Target, a deuterostome SRCR domain-containing protein (possibly just one domain of it): MHRLKKVRLVNGVQPGEGRLEIYHAGQWGTICDDGWDVNDVSVACRQLGYRNGGTPSVSSGFGFGSGTIWLDNVDCVGTETRIEHCPSQAWGDHNCGHDEDAGVYCYVPFD

Starting antibody Fv: VH: QVQLQQSGAELVKPGASVKISCKASGYTFTDFRMNWVKQRPGKGLEWIGQILPLFDYANYNGKFKGKATLTADKSSSTAYMQFSSLTSEDSAVYFCARGFPGRSSSFAYWGQGTTLTVSS VL: DIQMTQTTSSLSASLGDRVSISCRASQDYSKYVNWYQQKPDGTVKLLIHYTSKLASGVPSRFSGSGFGTDYSLTITNLEQEDIATYFCQQKYYESLTFGAGTKLEIK

Predicted starting complex, target first:
Amino acid sequence: MHRLKKVRLVNGVQPGEGRLEIYHAGQWGTICDDGWDVNDVSVACRQLGYRNGGTPSVSSGFGFGSGTIWLDNVDCVGTETRIEHCPSQAWGDHNCGHDEDAGVYCYVPFD
Amino acid sequence: QVQLQQSGAELVKPGASVKISCKASGYTFTDFRMNWVKQRPGKGLEWIGQILPLFDYANYNGKFKGKATLTADKSSSTAYMQFSSLTSEDSAVYFCARGFPGRSSSFAYWGQGTTLTVSS
Amino acid sequence: DIQMTQTTSSLSASLGDRVSISCRASQDYSKYVNWYQQKPDGTVKLLIHYTSKLASGVPSRFSGSGFGTDYSLTITNLEQEDIATYFCQQKYYESLTFGAGTKLEIK
């Protein structure tokens, strides 16, 4: 059995969009939108199973999360396989509130 | 082009209220916070607060709680700052400002400023 | 309760000089420090964000640096258009604090 993806989308109205949450230390938490860009979104979307990248959502466009803000200043190159492998501040190290929760709009193929 | 167009200068009497507007264009208004900054003559810049229009979520510098009220009209893409109980200490230039994507508190876009004069 | 201190209120320099403007944060809050230029006509422009990242359209003779509580803005090859007041700013969670400003004048 492969390990879990450790990411999920919350409050999207259609597949491939939502607030991005990450599982760490037994808890789902959020990612701050400081430095959140298309490179980070490309990695997150690929980790979620969407191969074509996407665009960033900032300023909690998919609603305020709750609980722990896990990552801040995520700085992916875009070739990483998992968001937690990108450079960032240490887990739980942030200066953000939940009005700054990051999300994605992943590109979804038509049928 | 992101543009922030503020309302014109105001001359008001002590004790009155005033409402200053900031009309945004060139972006999706509900996606970004709008910030307000005060500058008195001979003084530096002071952050008043911010509003996130999507949720009507306002956050204030403690100095301005009870003095300033931030609102937004999504249909007109316009942010408002209302002052009450004006005094001469409120005479200043007031700016609206917006961050850029991923750096919401690094103000890349500024309104032209609105001069408020409180005079008896 | 955070403070950003710019102890130098004004600075005189000559064209072509290298100048540095200092800013001290009351606490270390993750290098979210920005620098702004305000021209004499009152217009405000972002120069530097996140301690050292140059904002779009800003000449490379501007640079920022800092660590912990100590931050600086450096201008090389000072030009006449650099006559302005310079403000640092720090983000502390949802709160923002500006320094008092440093006015740069040309001798």
């Amino acid at each position: 059995m492969h390990r879990l993806k450790k990411v999920r989308l919350v409050n999207g109205v259609q597949p491939g969009e939502g607030r991005l949450e990450i599982y760490h230390a037994g808890q789902w938490g959020t990612i701050c939108d400081d430095g959140w860009d298309v490179n980070d979104v490309s990695v997150a979307c690929r980790q979620l199973g969407y191969r074509n990248g996407g665009t960033p959502s900032v300023s909690s466009g998919f609603g305020f999360g709750s609980g722990t803000i896990w990552l801040d200043n995520v700085d992916c190159v875009g070739t990483e396989t998992r968001i937690e492998h990108c450079p960032s501040q240490a887990w739980g190290d942030h200066n953000c509130g939940h009005d700054e929760d990051a999300g994605v709009y992943c590109y979804v193929p038509f049928d | 082009q992101v543009q922030l167009q503020q309302s014109g200068a105001e001359l008001v009497k002590p004790g009155a209220s005033v409402k200053i507007s900031c009309k945004a264009s060139g972006y999706t208004f509900t996606d970004f916070r709008m910030n307000w900054v005060k500058q008195r003559p001979g003084k530096g810049l002071e952050w008043i607060g911010q509003i996130l229009p999507l949720f009507d979520y306002a956050n204030y510098n403690g100095k301005f709680k009870g003095k300033a009220t931030l609102t937004a009209d999504k249909s007109s893409s316009t942010a408002y700052m209302q002052f009450s109980s004006l005094t001469s200490e409120d005479s200043a230039v007031y700016f609206c400002a917006r961050g850029f994507p991923g750096r919401s508190s690094s103000f890349a876009y500024w309104g032209q400023g609105t001069t408020l004069t409180v005079s008896s | 309760d955070i403070q950003m201190t710019q102890t130098t209120s004004s600075l005189s320099a000559s064209l072509g000089d290298r100048v540095s403007i200092s800013c001290r944060a009351s606490q270390d809050y993750s290098k979210y420090v920005n620098w702004y230029q305000q021209k004499p006509d009152g217009t405000v422009k972002l120069l530097i964000h996140y301690t050292s990242k140059l904002a779009s359209g800003v000449p490379s003779r501007f640079s920022g640096s800092g660590f912990g509580t100590d931050y600086s803005l450096t201008i090389t090859n000072l030009e006449q258009e650099d006559i302005a007041t310079y403000f640092c700013q720090q983000k502390y969670y949802e709160s923002l604090t500006f320094g008092a400003g440093t006015k740069l004048e040309i001798k």

The site is a group of loops rich in acidic and polar residues. VH meets the stretch from Ser59 to Phe64, along with Gly35, Asn73, Asp99 and Glu100. VL meets Asp34, Asn73, Gln89, His94 to Cys96 and Glu100. Antibody residues carry a VH or VL label and are numbered sequentially along each chain; unlabelled residues are the target's. Every structure and binding outcome here is predicted, and none has been measured.

The first variant, VH Asp31Gln with VL Tyr32His/Glu94Ile, comes out far behind the starting design in the prediction. Originally, the VH Asp31 backbone hydrogen-bonds to Ser59, VL Tyr32 rests against Asp34, and VL Glu94 sits near the similarly charged Asp99. Removing that repulsion looks sensible, but the variant has no reliable placement on the target, so its new contacts are unknown. The start remains the running best.

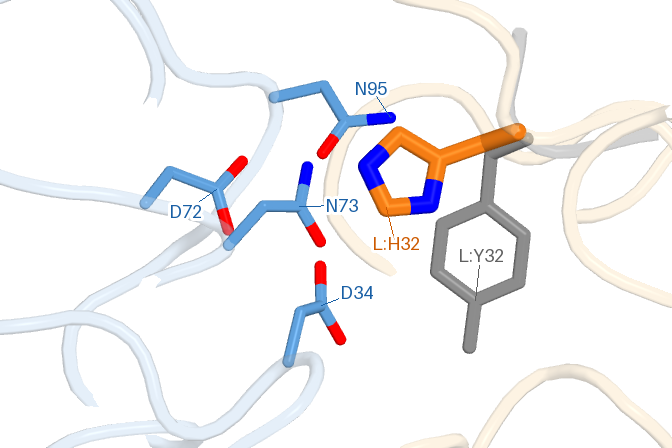
VL Tyr32His near Asp34, Asp72, Asn73 and Asn95, with the old side chain gray, the new one orange and target residues blue. Dashes in these pictures mark polar contacts in a single prediction; the text follows the consensus of the predictions, so the two can differ.

VH Asp31Leu/Gly102Ile with VL Glu94Tyr also lands far behind. VH Gly102 forms a backbone-to-backbone hydrogen bond with Gly35, a close approach that a branched, nonpolar isoleucine may suit poorly. That is only an inference, since three positions change and the binding mode becomes uncertain.

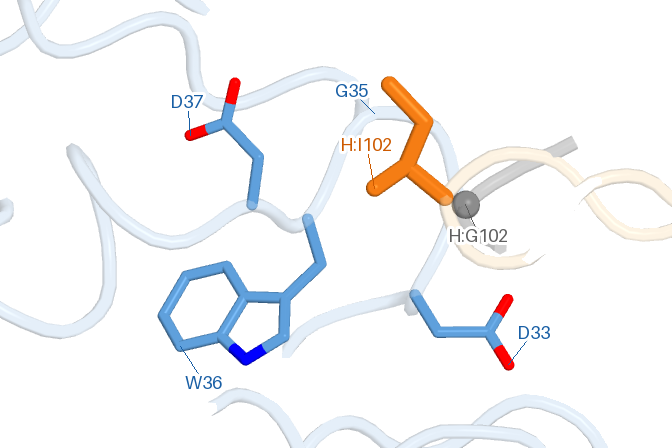
VH Gly102Ile beside Asp33, Gly35, Trp36 and Asp37.

With VH Phe55Leu/Gly102Tyr, the prediction falls far behind and settles on no trustworthy complex. VH Phe55 had lain against Ser60, Gly63 and Phe64. Leucine offers less flat surface to that patch, while tyrosine brings a large ring up to the Gly35 loop. Either could be responsible.

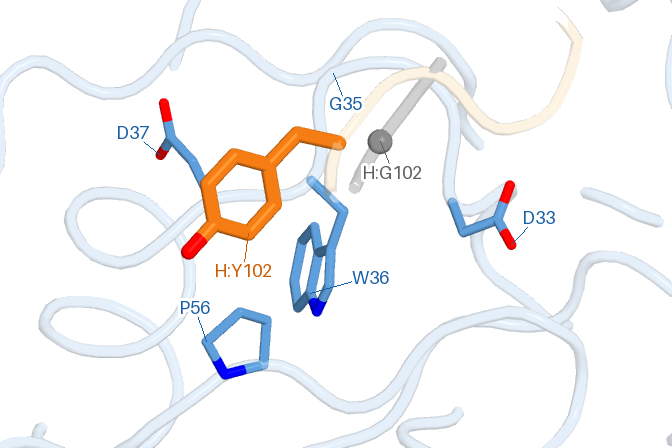
VH Gly102Tyr with Asp33, Gly35, Trp36, Asp37 and Pro56.

VH Asp31Leu/Leu52Gly/Phe55Tyr trails the running best by a wide margin. All three original residues face the Ser59 to Phe64 stretch, with VH Leu52 touching both ends. Glycine removes that side chain and probably leaves a gap, but without a dependable structure its effect cannot be separated from the others.

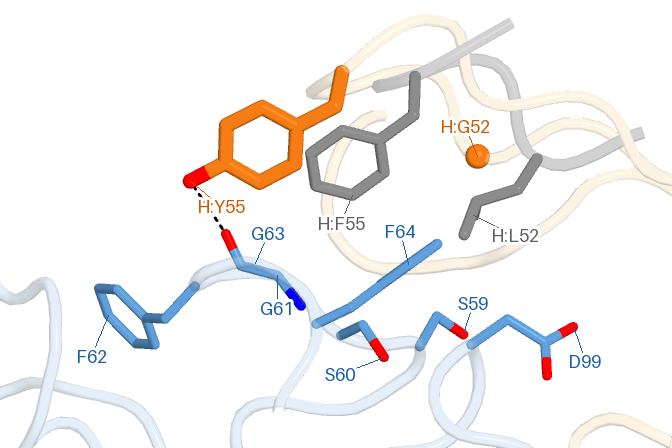
VH Phe55Tyr and VH Leu52Gly along Ser59 to Phe64, with Asp99.

Pairing VH Gly102Phe with VL Tyr50Met puts the design far behind, its position on the target unresolved. VL Tyr50 had leaned on Asn73 and hydrogen-bonded to Asn73 and Gln89, bonds that methionine is poorly equipped to replace. VH 102 again brings a bulky group to a polar loop.

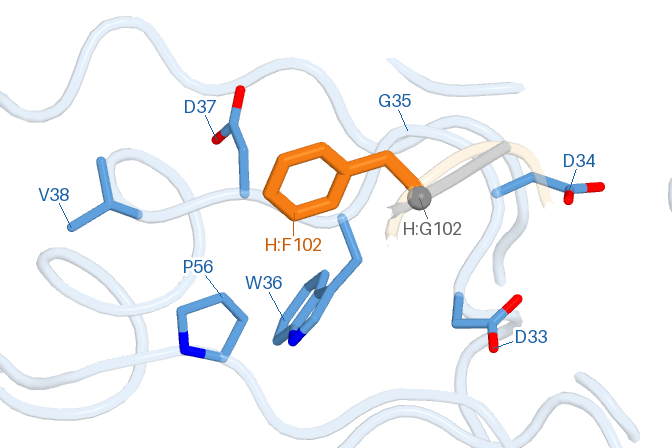
VH Gly102Phe, laid onto the earlier design's pose, near Asp33 to Val38.

VH Arg103Tyr with VL Tyr32Arg comes out well behind in the prediction. The original VH Arg103 hydrogen-bonds to Asn73, and VL Tyr32 touches Asp34. An arginine near that aspartate might be expected to form a salt bridge, but no credible complex emerges to show one.

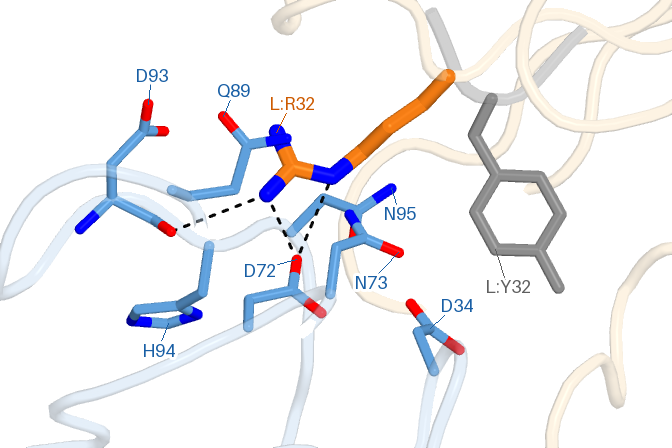
VL Tyr32Arg among Asp34, Asp72, Asn73, Gln89 and Asn95.

The variant VH Tyr57Phe with VL Ser30Tyr/Tyr93Asn falls far behind. VH Tyr57 had contacted Phe64 and Asp99, while VL Ser30 only grazed Asn95. VL Tyr93 had lain along His94, Asn95 and Cys96, its backbone bonded to that of Asn95. Asparagine would cover less of this loop, a possible cost, though the variant's docking is too uncertain to tell.

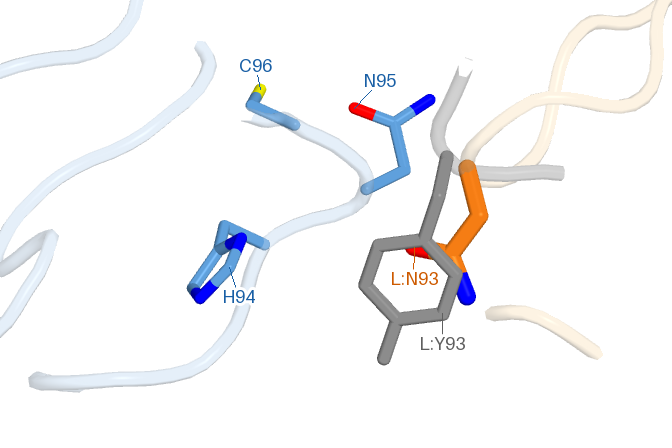
VL Tyr93Asn beside His94, Asn95 and Cys96.

VL Lys91Asn/Tyr93Phe/Glu94Asp is also far behind, without a convincing placement. VL Lys91 had formed salt bridges with Asp34 and Glu100 and hydrogen-bonded to Asn95. A short, neutral asparagine cannot bridge those acids. As the other mutations are conservative, the lost charge is the likeliest cause, although it is not tested alone.

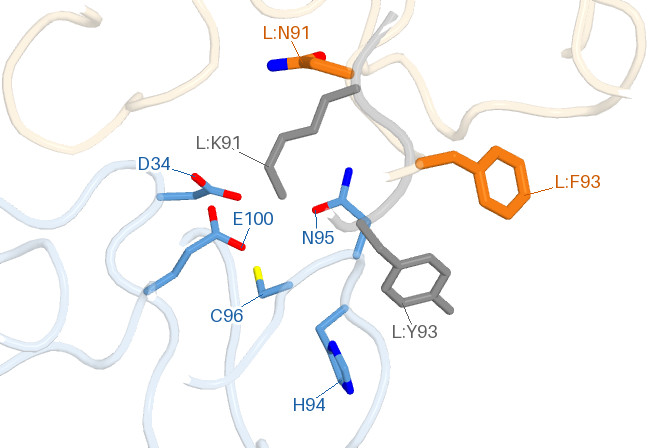
VL Lys91Asn and VL Tyr93Phe, laid onto the earlier design's pose, with Asp34, His94, Asn95, Cys96 and Glu100.

For VH Arg33Phe/Gly102Leu with VL Tyr50Trp, the prediction comes out far behind. VH Arg33 had paired with Asp99 and Glu100 and hydrogen-bonded to the Asp99 backbone, none of which a phenylalanine side chain can do. The other mutations add bulk near Gly35 and Asn73. With no firm binding mode, the blame cannot be divided.

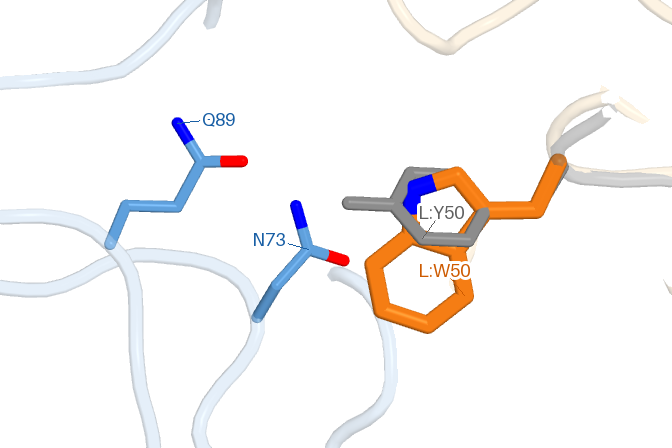
VL Tyr50Trp, laid onto the earlier design's pose, near Asn73 and Gln89.

VH Phe55Arg/Gly102Tyr with VL Tyr93Glu ends up far behind and cannot be placed reliably. Charged side chains replace the rings that met Phe64 and the His94 to Cys96 segment, and the glutamate adds negative charge against an already acidic site. Both are plausible costs, as is the tyrosine facing Gly35.

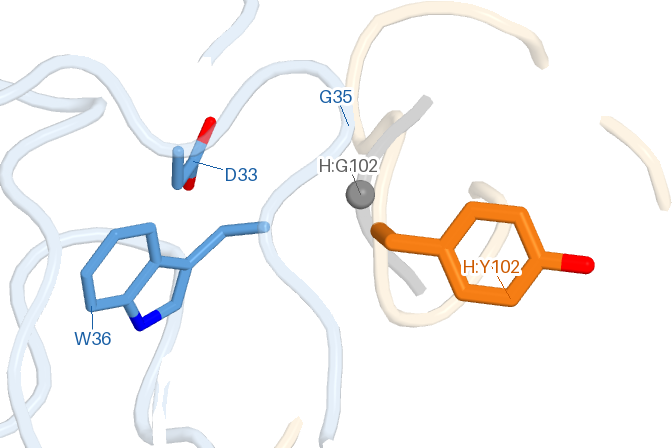
VH Gly102Tyr next to Asp33, Gly35 and Trp36.

Combining VH Tyr57Arg with VL Tyr32His/Tyr50Phe leaves the design a long way behind. Arginine at VH 57 could in principle pair with Asp99, but it gives up the ring that met Phe64. VL Tyr50Phe removes the hydroxyl available to Asn73 and Gln89. The modelled complex is too doubtful to show what replaces these contacts.

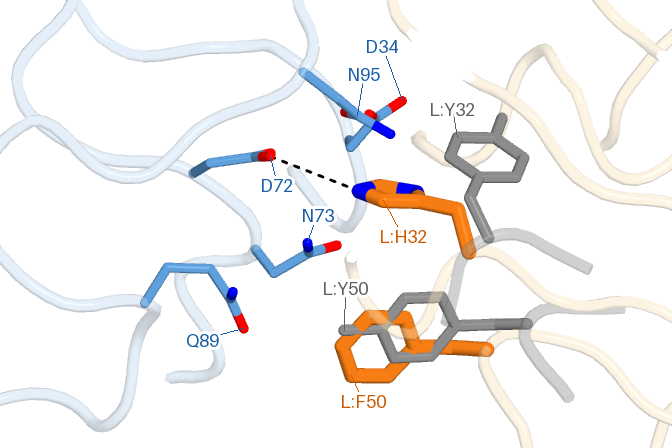
VL Tyr32His and VL Tyr50Phe with Asp34, Asp72, Asn73, Gln89 and Asn95.

VH Phe55Leu with VL Tyr32Phe/Tyr50Arg likewise comes out far behind, with no settled orientation. It shrinks the side chain against Phe64, strips the hydroxyl from the ring beside Asp34, and puts a flexible cation where a ring met Asn73. The old contacts do not single out a cause.

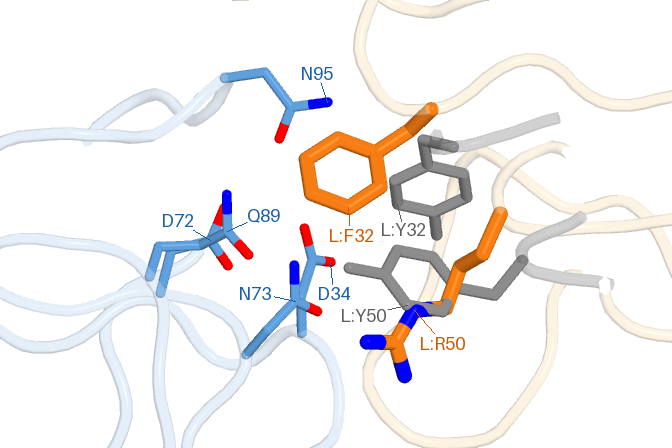
VL Tyr32Phe and VL Tyr50Arg near Asp34, Asp72, Asn73, Gln89 and Asn95.

The prediction puts VH Asp31Val/Phe32Ser with VL Tyr50Leu far behind, again with uncertain docking. VH Phe32 only brushed Val58 and Ser59, and VH Asp31 bonded through its backbone, so any cost there may come through the shape of CDR-H1. Leucine at VL 50 cannot make the tyrosine's side-chain hydrogen bonds.

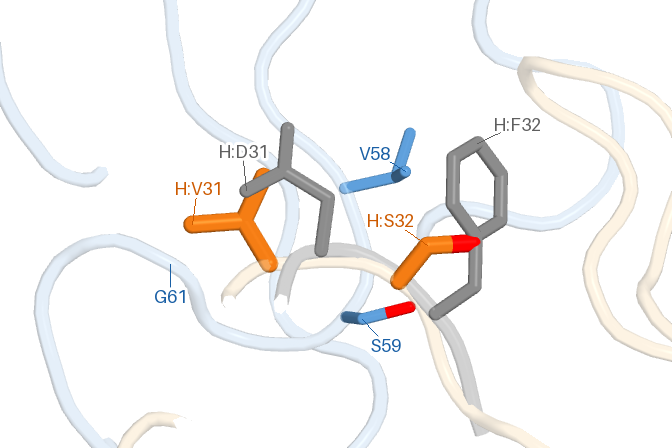
VH Asp31Val and VH Phe32Ser near Val58, Ser59 and Gly61.

VH Ala58Thr/Gly102Asn comes out ahead in the prediction and becomes the running best. VH Asn102 keeps the backbone bond to Gly35, nestles against Gly35 and Trp36, and adds a hydrogen bond to the Trp36 backbone. A compact amide seems to suit this exposed backbone better than the bulkier residues tried earlier. VH 58 makes no steady contact before or after, so the asparagine is the likelier contributor, though it is not isolated. Elsewhere, VH Arg33 gains a hydrogen bond to Ser59 and loses its salt bridge with Glu100, and VH Leu54 eases away from Gly61.

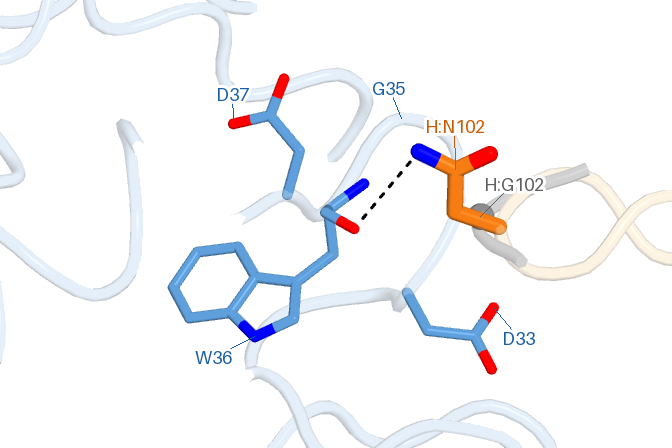
VH Gly102Asn with Asp33, Gly35, Trp36 and Asp37.

Added to that design, VH Phe55Trp with VL Val33Leu moves ahead and is carried forward. In the running best, VH Phe55 had contacted only Phe64. Tryptophan covers Gly63 as well and hydrogen-bonds to the Ser60 backbone. The indole offers both a broad face and an NH donor, which plausibly suits a glycine-rich loop with an accessible main chain. VL 33 has no lasting target contact as either residue, though an indirect effect is possible.

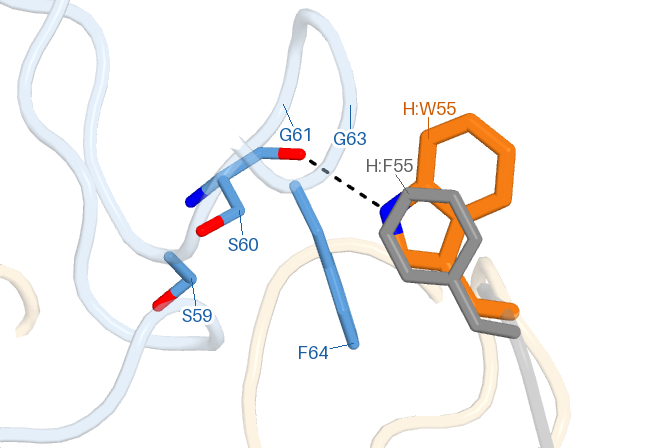
VH Phe55Trp beside Ser59, Ser60, Gly61, Gly63 and Phe64.

VH Arg103Tyr with VL Ser30Asp comes out about level, so the running best is unchanged. VH 103 trades its hydrogen bond to Asn73 for contact with Gly35. VL 30, previously without a steady contact, now bonds to Asn73 but sits near the like charges of Asp34 and Asp72. VL Tyr29 gains contacts with Asp72, Gln89 and Asp93. Meanwhile, the bonds from VH Asn102 to Trp36 and from VL Tyr32 to Asp72 disappear, as does the packing of VH Arg33 against Asp99. Gains and losses appear to cancel.

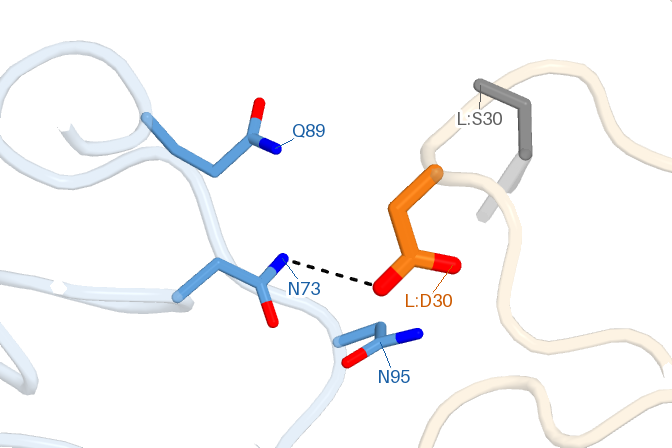
VL Ser30Asp near Asn73, Gln89 and Asn95.

VH Leu54Val with VL Tyr29Arg drops far behind in the prediction. VH 54 loses only a glancing contact with Gly61, whereas VL Arg29 scarcely reaches Asn95, against which the tyrosine had rested. VL Ser30 and VL Tyr32 pick up contacts around Gln89 and Asp72, but VL Lys91 loses its salt bridge with Asp34, VL Tyr93 its backbone bond to Asn95, and VL Tyr50 its bond to Asn73. This suggests that the ring at VL 29 helps seat the light chain.

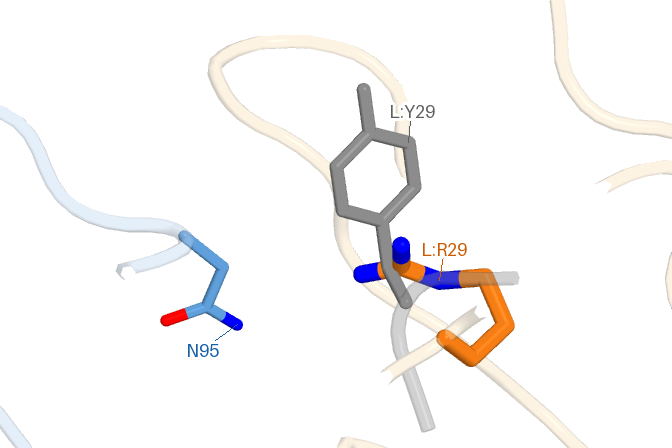
VL Tyr29Arg beside Asn95.

VL Ser30Asp/Tyr32Asn/Tyr92Gly comes out ahead and takes over as the running best. VL Asp30 again hydrogen-bonds to Asn73, despite lying near Asp72. VL Tyr32, which by now touched Asp34 and Asn95 and bonded to Asp72 and Asn73, gives way to an asparagine with no steady contact. VL 92 only skims Asn95 before and after. VL Tyr29 gains a hydrogen bond to Asp72, a backbone bond to Gln89 and packing against Gln89, while VL Tyr50 lets go of Asn73 and VL Tyr93 loses its backbone bond to Asn95. Removing two rings may let CDR-L1 settle differently, but with so much lost, the contacts only partly explain the gain.

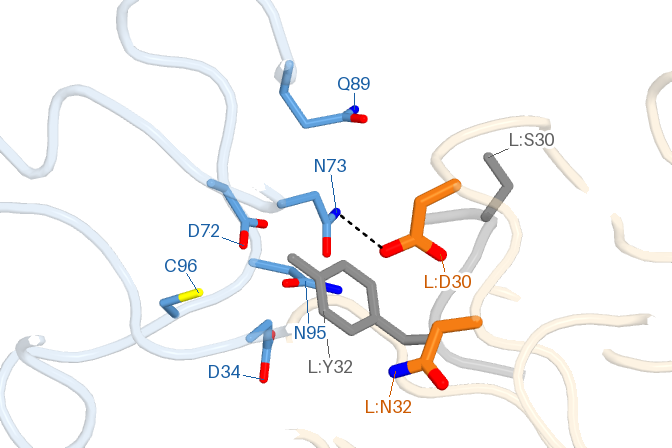
VL Tyr32Asn and VL Ser30Asp with Asp34, Asp72, Asn73, Gln89, Asn95 and Cys96.

That design is the best overall, far ahead of the start in the prediction and with a confidently modelled interface. It carries VH Phe55Trp/Ala58Thr/Gly102Asn and VL Ser30Asp/Tyr32Asn/Val33Leu/Tyr92Gly.

Final sequence: VH: QVQLQQSGAELVKPGASVKISCKASGYTFTDFRMNWVKQRPGKGLEWIGQILPLWDYTNYNGKFKGKATLTADKSSSTAYMQFSSLTSEDSAVYFCARGFPNRSSSFAYWGQGTTLTVSS VL: DIQMTQTTSSLSASLGDRVSISCRASQDYDKNLNWYQQKPDGTVKLLIHYTSKLASGVPSRFSGSGFGTDYSLTITNLEQEDIATYFCQQKGYESLTFGAGTKLEIK

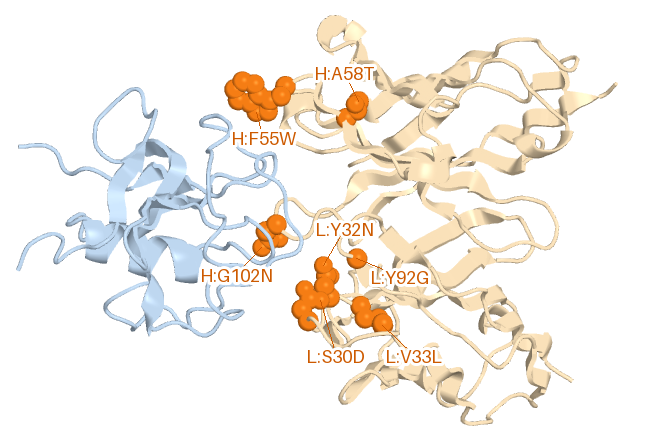
The whole final complex, with the target pale blue, the binder pale orange and side chains that differ from the start as orange spheres.

For this target, the predictions favor positive charge at particular acids: arginine at VH 33 for Asp99, and lysine at VL 91 between Asp34 and Glu100. They favor tryptophan at VH 55 against Ser60, Gly63 and Phe64, flanked by VH Leu52 on Ser59 and VH Tyr57 on Phe64 and Asp99. Tyrosines at VL 29 and VL 93 meet Asn95, with VL Tyr29 also reaching Asp72, Gln89, Asp93 and His94. The remaining anchors are polar: asparagine at VH 102 for the Gly35 and Trp36 backbone, VH Asn59 for Asp99, and VH Arg103 and VL Asp30 for Asn73.

The predictions argue against large hydrophobic or aromatic residues at VH 102, against removing either anchoring cation, and against adding arginine simply because the site is acidic, since variants with a new one at VH 55, VH 57, VL 29, VL 32 or VL 50 all fall far behind. Every variant replacing VH Asp31 or VL Tyr50 also trails, although neither is a steady contact in the final interface. Because all mutations come in combination, these preferences are best supported where a modelled contact accounts for them, as at VH 55 and VH 102.